User: What is the target, and where does the binder sit?

Model: The target is outer membrane protein X from Cronobacter. The modelled site spans several loops and neighbouring strands, with a mix of charged, polar and hydrophobic side chains.

User: My binder is a nanobody, and both chains are numbered sequentially, without an antibody scheme.

Target: MKMNILKAFIGLSVLSSAYAFSANTISLNFAQGAIPGADHIRGGNIQLMHDIDSIGVAGAFTWIEKTKSDNYGKIKYASASLGPTFKLSDAITSYGQAGIACGSKFKGSQTEQTYGPSLSAGINVRANSYLSFNAGYEAGWIEHKQINILYTGFGFSF

Starting binder: EVQLVESGGGLVQPGGSLRLSCAASGFKFSVYAMSWVRQAPGKGLEWIGRIESDGETYYNPSLESLVTISRDNSKNTLYLQMNSLRAEDTATYYCARDYGGKYYYYGLGGLDVWGQGTTVTVSS

In silico complex, binder last:
């Protein structure tokens, strides 16, 4: 058990040292969205991007807190996703992510928890070596209903 | 393996011109900004300028009249043209891959891969 964990850690360290150093970016985003028949939903998104070359990886967590809705009552939503990034220029990186969403859907006094897929895509635009702007779109499917989320925020590269 | 290899250095007379080249390999050159940096003997690093992936350039104001940076993305090559060289331009010249971003920067931040350098000597 310990040997497998140590070998994985050593392997990850060797892979990191074998590449030319690439930028890592953590983005903190304000998320808002819409469900048919609702005014708005609000929450946050955190994303980590790791550039290797022109192709890298991103992972993200999205959460939507309670919101008002005429037809849905209260909705809670969260997702975790992972996917590639594509560097389009020295300043612009796009990404696409897929993952799993989890939602709570209220009907009167009942609460239903269900799972479904999520998909997201967006861009990250670097202002300098450390600071960037991030904008993305996420769709999550909970019980065949599509939840649409726009997130915008700032990224910090290191 | 990511590599940057400078060439074109050598001895040049004062007032002369010289073009340095930087051959890039191991990465998608066309989507990265690149910088030139120099270091005179016994001195610190001096940033010369940056060229974005689309060809837009930014220069150290003290060197702007002396240098022109260009790139050929089809050849994975970065160039530094230097004119009216003086003895104080004697230095080792490096190319570097630059994460500089769209709206800023003068300086050395964001240079993650460096070449070995090519030496330029300006002397009669």
């Amino acid at each position: 058990m310990k040997m497998n964990i140590l070998k994985a850690f050593i392997g990850l360290s060797v892979l990191s040292s074998a590449y030319a150093f690439s930028a890592n970016t953590i983005s903190l985003n304000f998320a808002q969205g819409a469900i048919p028949g609702a005014d708005h939903i609000r929450g946050g998104n955190i994303q980590l991007m790791h550039d290797i070359d022109s192709i890298g990886v991103a992972g993200a967590f999205t959460w939507i807190e309670k919101t008002k809705s005429d037809n849905y009552g209260k909705i809670k939503y969260a997702s975790a996703s992972l996917g590639p990034t594509f560097k389009l220029s020295d300043a612009i990186t796009s990404y696409g992510q897929a993952g799993i969403a989890c939602g709570s859907k209220f009907k009167g006094s009942q609460t239903e928890q269900t799972y479904g897929p999520s998909l997201s895509a967006g861009i990250n635009v670097r202002a300098n070596s450390y600071l960037s702007f991030n904008a993305g779109y996420e769709a999550g499917w909970i019980e065949h209903k599509q939840i649409n989320i726009l997130y915008t925020g700032f990224g910090f590269s290191f | 393996e990511v590599q940057l290899v400078e060439s074109g250095g050598g001895l040049v007379q004062p007032g002369g011109s010289l073009r340095l080249s930087c051959a890039a390999s191991g990465f998608k050159f066309s989507v990265y900004a690149m910088s030139w940096v120099r270091q005179a003997p016994g001195k610190g690093l001096e940033w010369i300028g940056r060229i974005e992936s689309d060809g837009e350039t930014y220069y150290n104001p003290s060197l702007e009249s002396l240098v022109t940076i260009s790139r050929d993305n089809s050849k994975n090559t970065l160039y530094l043209q230097m004119n009216s060289l003086r003895a104080e331009d004697t230095a080792t010249y490096y190319c570097a891959r630059d994460y500089g971003g769209k709206y800023y920067y003068y300086g050395l931040g964001g240079l993650d891969v460096w070449g070995q350098g090519t030496t330029v000597t300006v002397s009669s």

Model: All structures and outcomes here are computed predictions, with no binding measured. Each variant is built on and compared with the reference, the best design so far.

User: What does V31F/Y99N/K102G do to affinity for the target?

Model: It lowers predicted affinity sharply. In the reference, binder Val31 rests against target Lys87, Leu88 and Ser89, binder Tyr99 against target Ser22 and Arg126, and binder Lys102 against target Ala91. The variant cannot be placed reliably. Crowding at 31 or lost packing at the other two positions could be responsible.

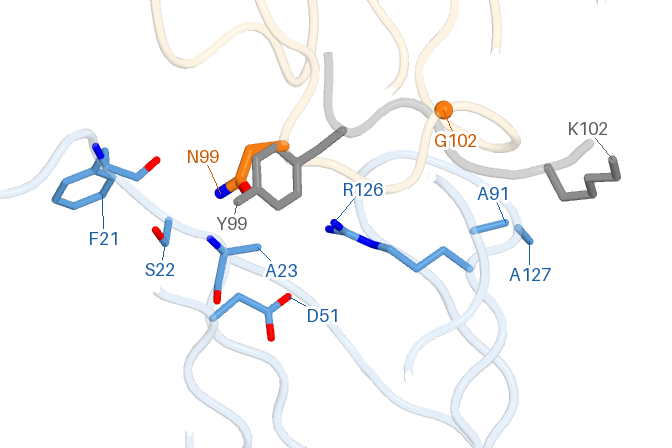
Y99N/K102G overlaid on the reference pose near target Ser22, Ala91 and Arg126, with old side chains gray, new ones orange and target residues blue. The close-ups each come from a single predicted structure, whose polar contacts are dashed; some don't hold up in repeat predictions, and the text doesn't count them.

User: Does F27M/S53T/Y104L make this a weaker binder?

Model: Yes, it is predicted to be weaker. Binder Ser53 hydrogen-bonds to target Asp90, binder Tyr104 lies against target Asn128, and binder Phe27 only grazes target Asp53. Threonine keeps a hydroxyl, but its extra methyl might disturb that close fit. With the variant's position uncertain, no single mutation can be blamed.

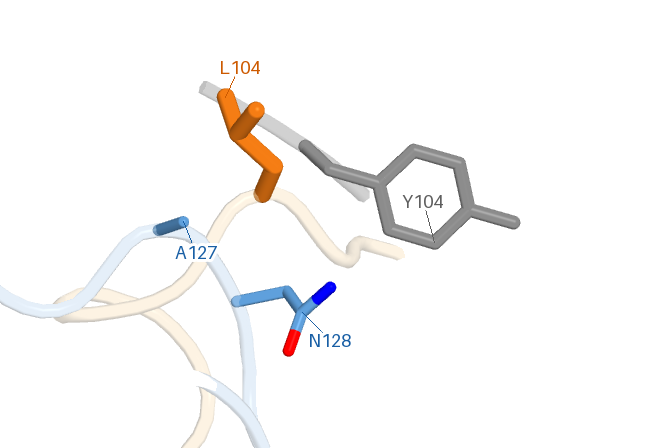
Y104L overlaid on the reference pose beside target Ala127 and Asn128.

User: Does V31L/G107N/G109Y cost us anything in binding?

Model: No, it gains predicted binding and becomes the reference. The binder shifts, and its Tyr109 packs against target Tyr130, which glycine hardly reached. Binder Asn107 brushes the same loop. Binder Leu31 keeps its contact with target Lys87 and its backbone hydrogen bond to Asp90, but loses Leu88 and Ser89. The new aromatic packing may explain the gain, though the mutations are not tested separately.

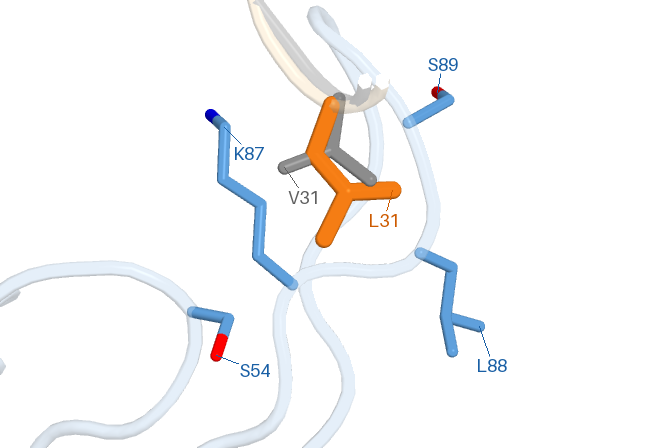
V31L near target Lys87, Leu88 and Ser89, with the old binder laid onto the new pose.

User: Tell me whether N107S/L111V affects binding.

Model: It seems to: predicted binding weakens greatly, and no dependable arrangement emerges. Binder Asn107 only skims target Ser129 and Tyr130, and binder Leu111 has no consistent partner on the target, so the contacts do not explain the drop.

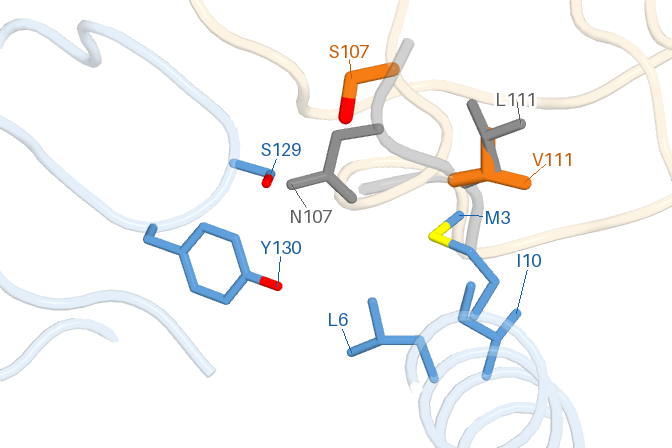
N107S/L111V overlaid on the reference pose, with target Leu6, Ser129 and Tyr130.

User: Does Y103I/Y109M disrupt association with the target?

Model: No, predicted association is about the same, and the reference stays. Binder Ile103 makes a backbone hydrogen bond with target Ala127, which tyrosine only grazed. Binder Met109 still meets target Tyr130 and adds Phe21. Elsewhere, binder Leu31 gains target Leu88, while binder Tyr99 loses target Ala23. This suggests that a flexible hydrophobic side chain can stand in for the ring at 109, at least alongside Ile103.

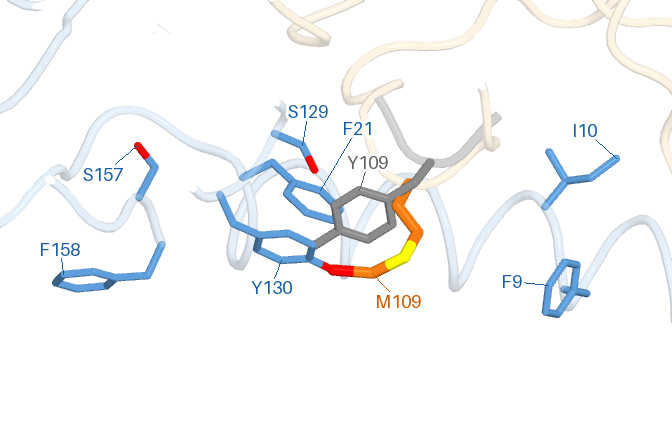
Y109M among target Phe21, Tyr130 and Phe158.

User: What does L31F/Y99L/N107G do to affinity?

Model: It lowers expected affinity steeply, leaving no trustworthy model of the complex. Binder Tyr99 sits against target Ala23 and hydrogen-bonds to Asp51, a bond that a leucine side chain cannot make. Phenylalanine at binder position 31 may crowd target Lys87, while glycine at 107 gives up only a glancing contact. Both variants carrying Phe31 also replace Tyr99, so those effects remain entangled.

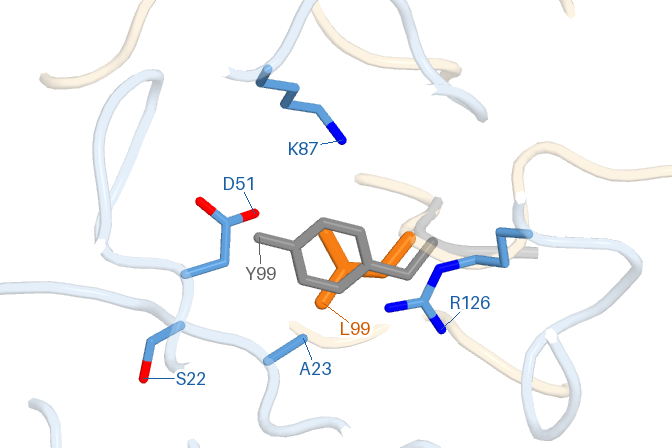
Y99L overlaid on the reference pose near target Ala23, Asp51 and Arg126.

User: Might G100A/Y109K make it a weaker binder?

Model: Yes, a much weaker one in the prediction, with no clear placement. Binder Gly100 lies at the edge of target Asn128 and Ser129, where even a methyl may not fit. Lysine at 109 puts a charge where the binder's ring met target Tyr130. Either could account for the loss.

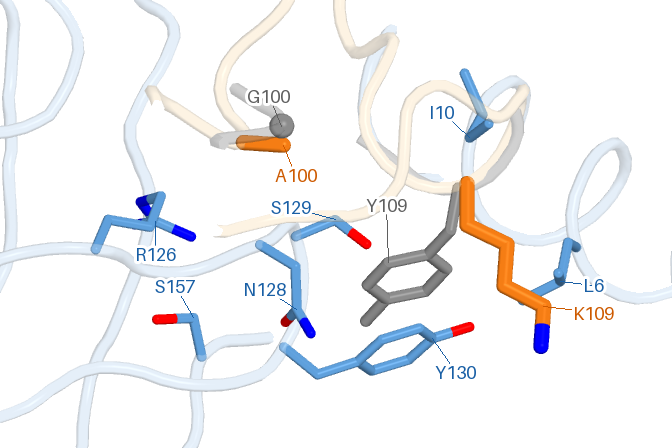
G100A/Y109K overlaid on the reference pose near target Asn128, Ser129 and Tyr130.

User: Does Y109P/D112Y cost us any binding?

Model: Yes, a great deal of predicted binding is lost, and the pose is unresolved. Proline removes the binder's aromatic contact with target Tyr130 and restricts the backbone, which could reshape CDR3, the third binding loop. Binder Asp112 has no stable target contact in the reference, so its share is unclear.

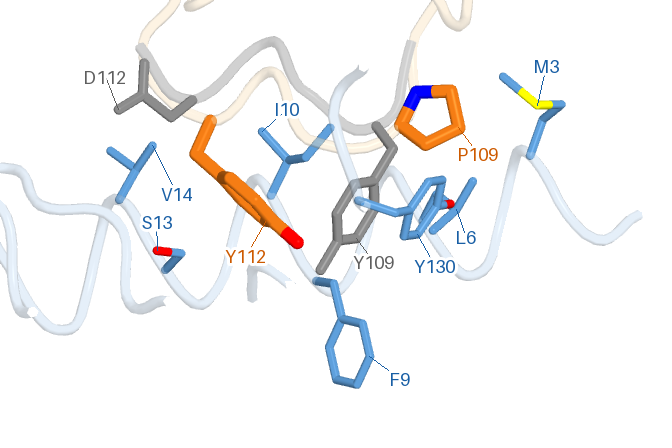
Y109P/D112Y overlaid on the reference pose, with target Phe9, Ile10 and Tyr130.

User: Tell me whether Y103W/G110F affects how it binds.

Model: It appears to: modelled binding is far weaker. Binder Tyr103 and Gly110 make only faint contact with target Ala127 and Ser129, respectively. Both mutations add bulk that the loop may be unable to accommodate, but there is no reliable structure to confirm this.

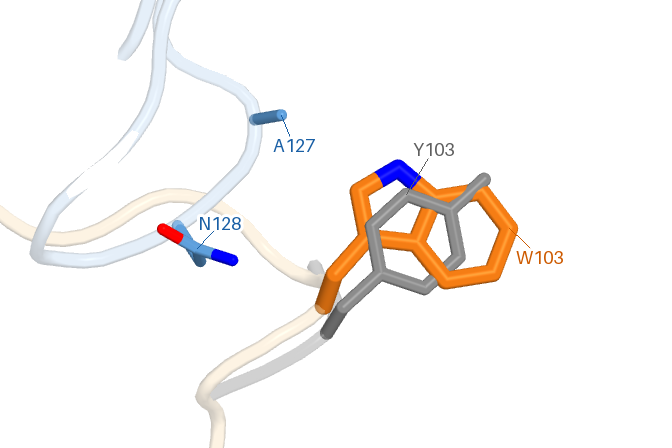
Y103W overlaid on the reference pose beside target Ala127 and Asn128.

User: Does G101L disrupt association?

Model: Yes, predicted association is severely disrupted, and the binder finds no convincing position. Its Gly101 runs lightly along the target from Arg126 to Ser129. As a lone mutation, this shows that a position with little contact can still matter. Glycine probably allows a close approach or a backbone shape that leucine cannot.

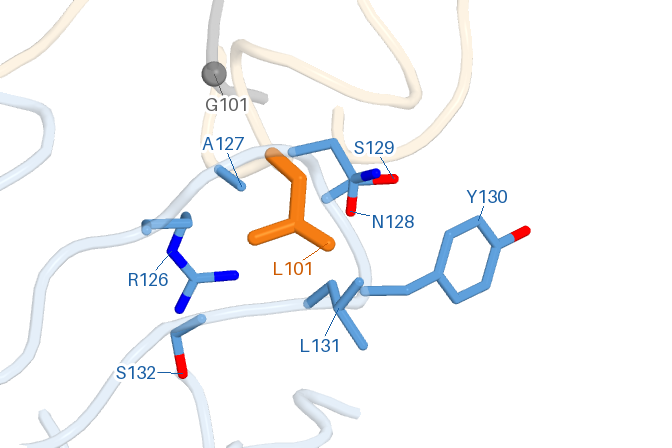
G101L overlaid on the reference pose along target Arg126 to Ser132.

User: What does Y99N/Y109G do to affinity?

Model: It lowers predicted affinity. Binder Asn99 lacks tyrosine's packing against target Ala23 and hydrogen bond to Asp51, and merely brushes Lys87, Arg126, Asn128 and Ser129. Binder Gly109 gives up target Tyr130. The binder also shifts, and its Ser53 loses a hydrogen bond to target Asp90. Removing two rings probably loosens the fit, though their shares cannot be separated.

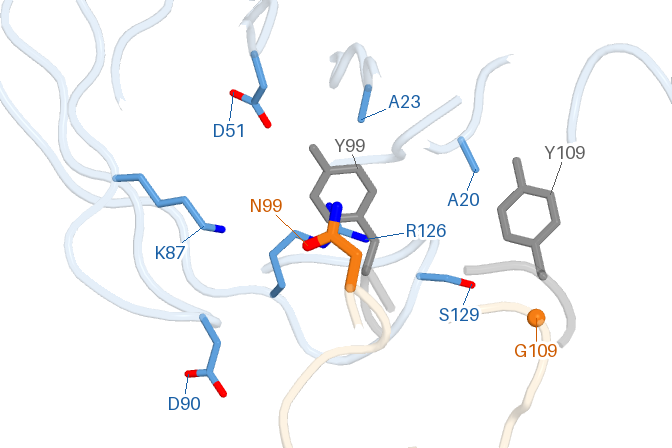
Y99N/Y109G with target Ala23, Asp51, Arg126 and Ser129.

User: Would Y106D make this a weaker binder?

Model: Yes, it is computed to be drastically weaker, with no credible pose. Binder Tyr106 has no persistent target contact, so the interface offers no direct explanation. Its ring might support the loop's shape, or the added negative charge might be unfavorable.

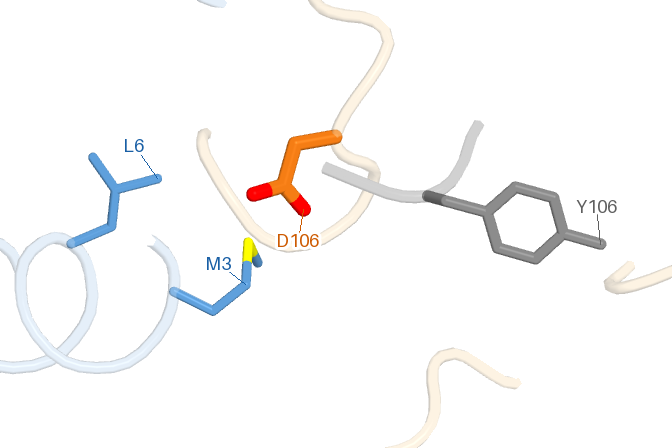
Y106D overlaid on the reference pose, with target Met3 and Leu6.

User: Does E52R cost us anything in binding?

Model: No, it gains a great deal of predicted binding and becomes the reference. Binder Glu52, in CDR2, presses a negative charge against the equally negative target Asp90. Arginine keeps the packing and forms a salt bridge. Exchanging repulsion for attraction is the likely reason, and it apparently outweighs the loss of a backbone hydrogen bond from binder Ser53 to the same aspartate.

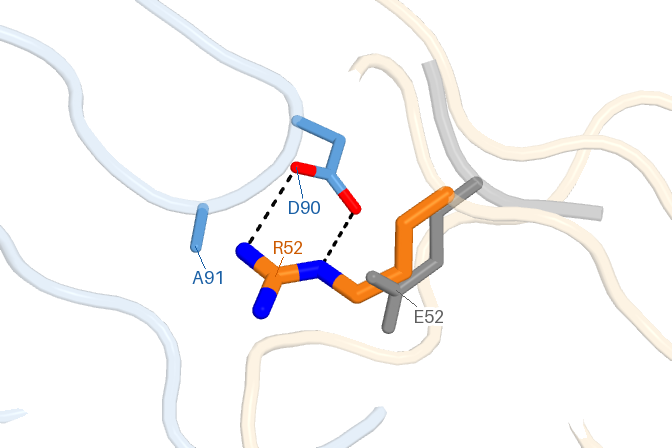
E52R beside target Asp90 and Ala91.

User: Tell me whether L31V/Y104G affects binding.

Model: It seems to: predicted binding improves, and the variant is carried forward as the reference. Binder Val31 keeps leucine's backbone bond to target Asp90 and adds packing against Lys87, Leu88 and Ser89. Binder position 104 makes only marginal contact before and after.

The pose also moves. Binder Phe27 meets target Asp53, binder Tyr32 meets target Ser54, and binder Ser53 regains its backbone bond. In exchange, binder Lys28 and Lys102 lose backbone bonds to target Asp53 and Arg126, respectively, and binder Tyr99 leaves target Ser22. Valine may fit more snugly, but the opposite swap also appears in an improved variant, and neither is tested alone.

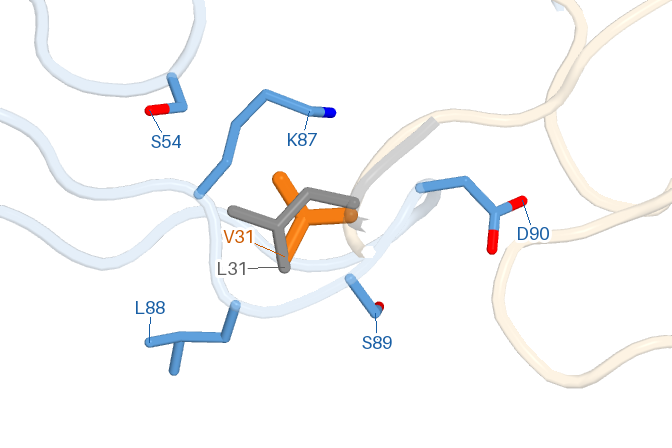
L31V beside target Lys87, Leu88, Ser89 and Asp90.

User: Does Y32E/A33E disrupt association with the target?

Model: Yes, modelled association is badly disrupted, and the placement becomes uncertain. Binder Tyr32 hydrogen-bonds to target Asp51 and the Ser54 backbone while lying against Asp53 and Lys87. Binder Ala33 touches target Asp90. The mutations remove a well-connected ring and put two negative charges near these aspartates, so repulsion plausibly contributes.

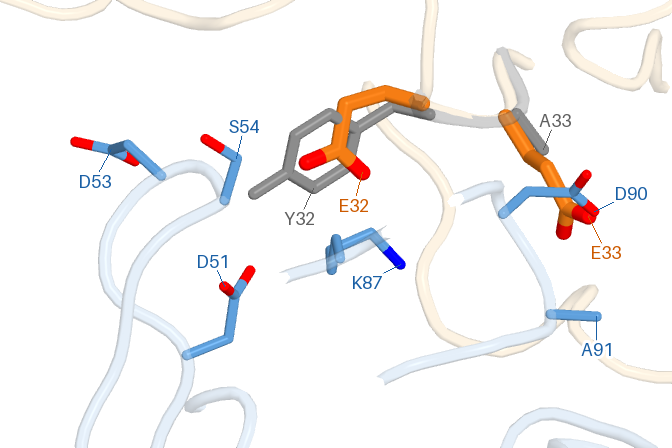
Y32E/A33E overlaid on the reference pose near target Asp51, Asp53 and Asp90.

User: Which design comes out best, and what does this target want from a binder?

Model: The best carries E52R/Y104G/G107N/G109Y, with valine back at 31. It has a confidently modelled interface and is predicted to bind far better than the start.

Its sequence is: EVQLVESGGGLVQPGGSLRLSCAASGFKFSVYAMSWVRQAPGKGLEWIGRIRSDGETYYNPSLESLVTISRDNSKNTLYLQMNSLRAEDTATYYCARDYGGKYGYYNLYGLDVWGQGTTVTVSS

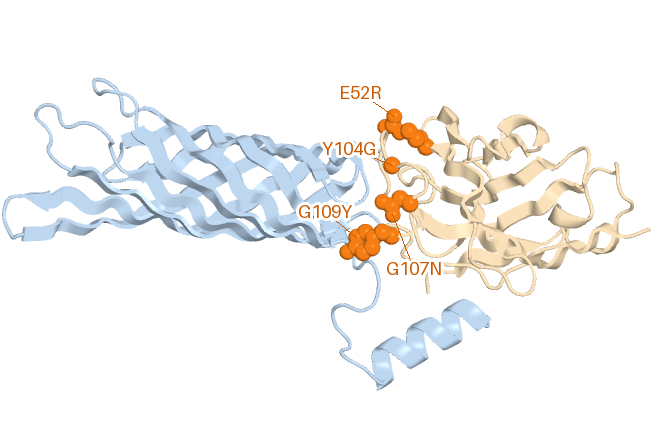
The whole final complex, with the target pale blue, the binder pale orange and side chains that differ from the start as orange spheres.

The predictions favor positive charges and hydrogen-bond donors facing the target's aspartates. The clearest evidence is binder Arg52, which joins Ala33, Ser53 and the Val31 backbone around target Asp90. In the final model, binder Arg97 also forms a salt bridge with target Asp53, and binder Tyr32 and Tyr99 both hydrogen-bond to target Asp51.

They also favor a compact hydrophobic side chain at binder position 31 and a larger one at 109, where tyrosine meets target Phe21, Tyr130 and Phe158, although both preferences rest on combined mutations. In CDR3, they favor keeping Gly101 and Tyr106, with the backbones of binder Lys102 and Tyr103 bonded to target Ala127.

They disfavor acidic residues near the target's aspartates and, less certainly, added bulk at binder Gly100 and Gly110 or replacement of Tyr32 and Tyr99. Even CDR3 positions with little target contact should not be assumed free to change.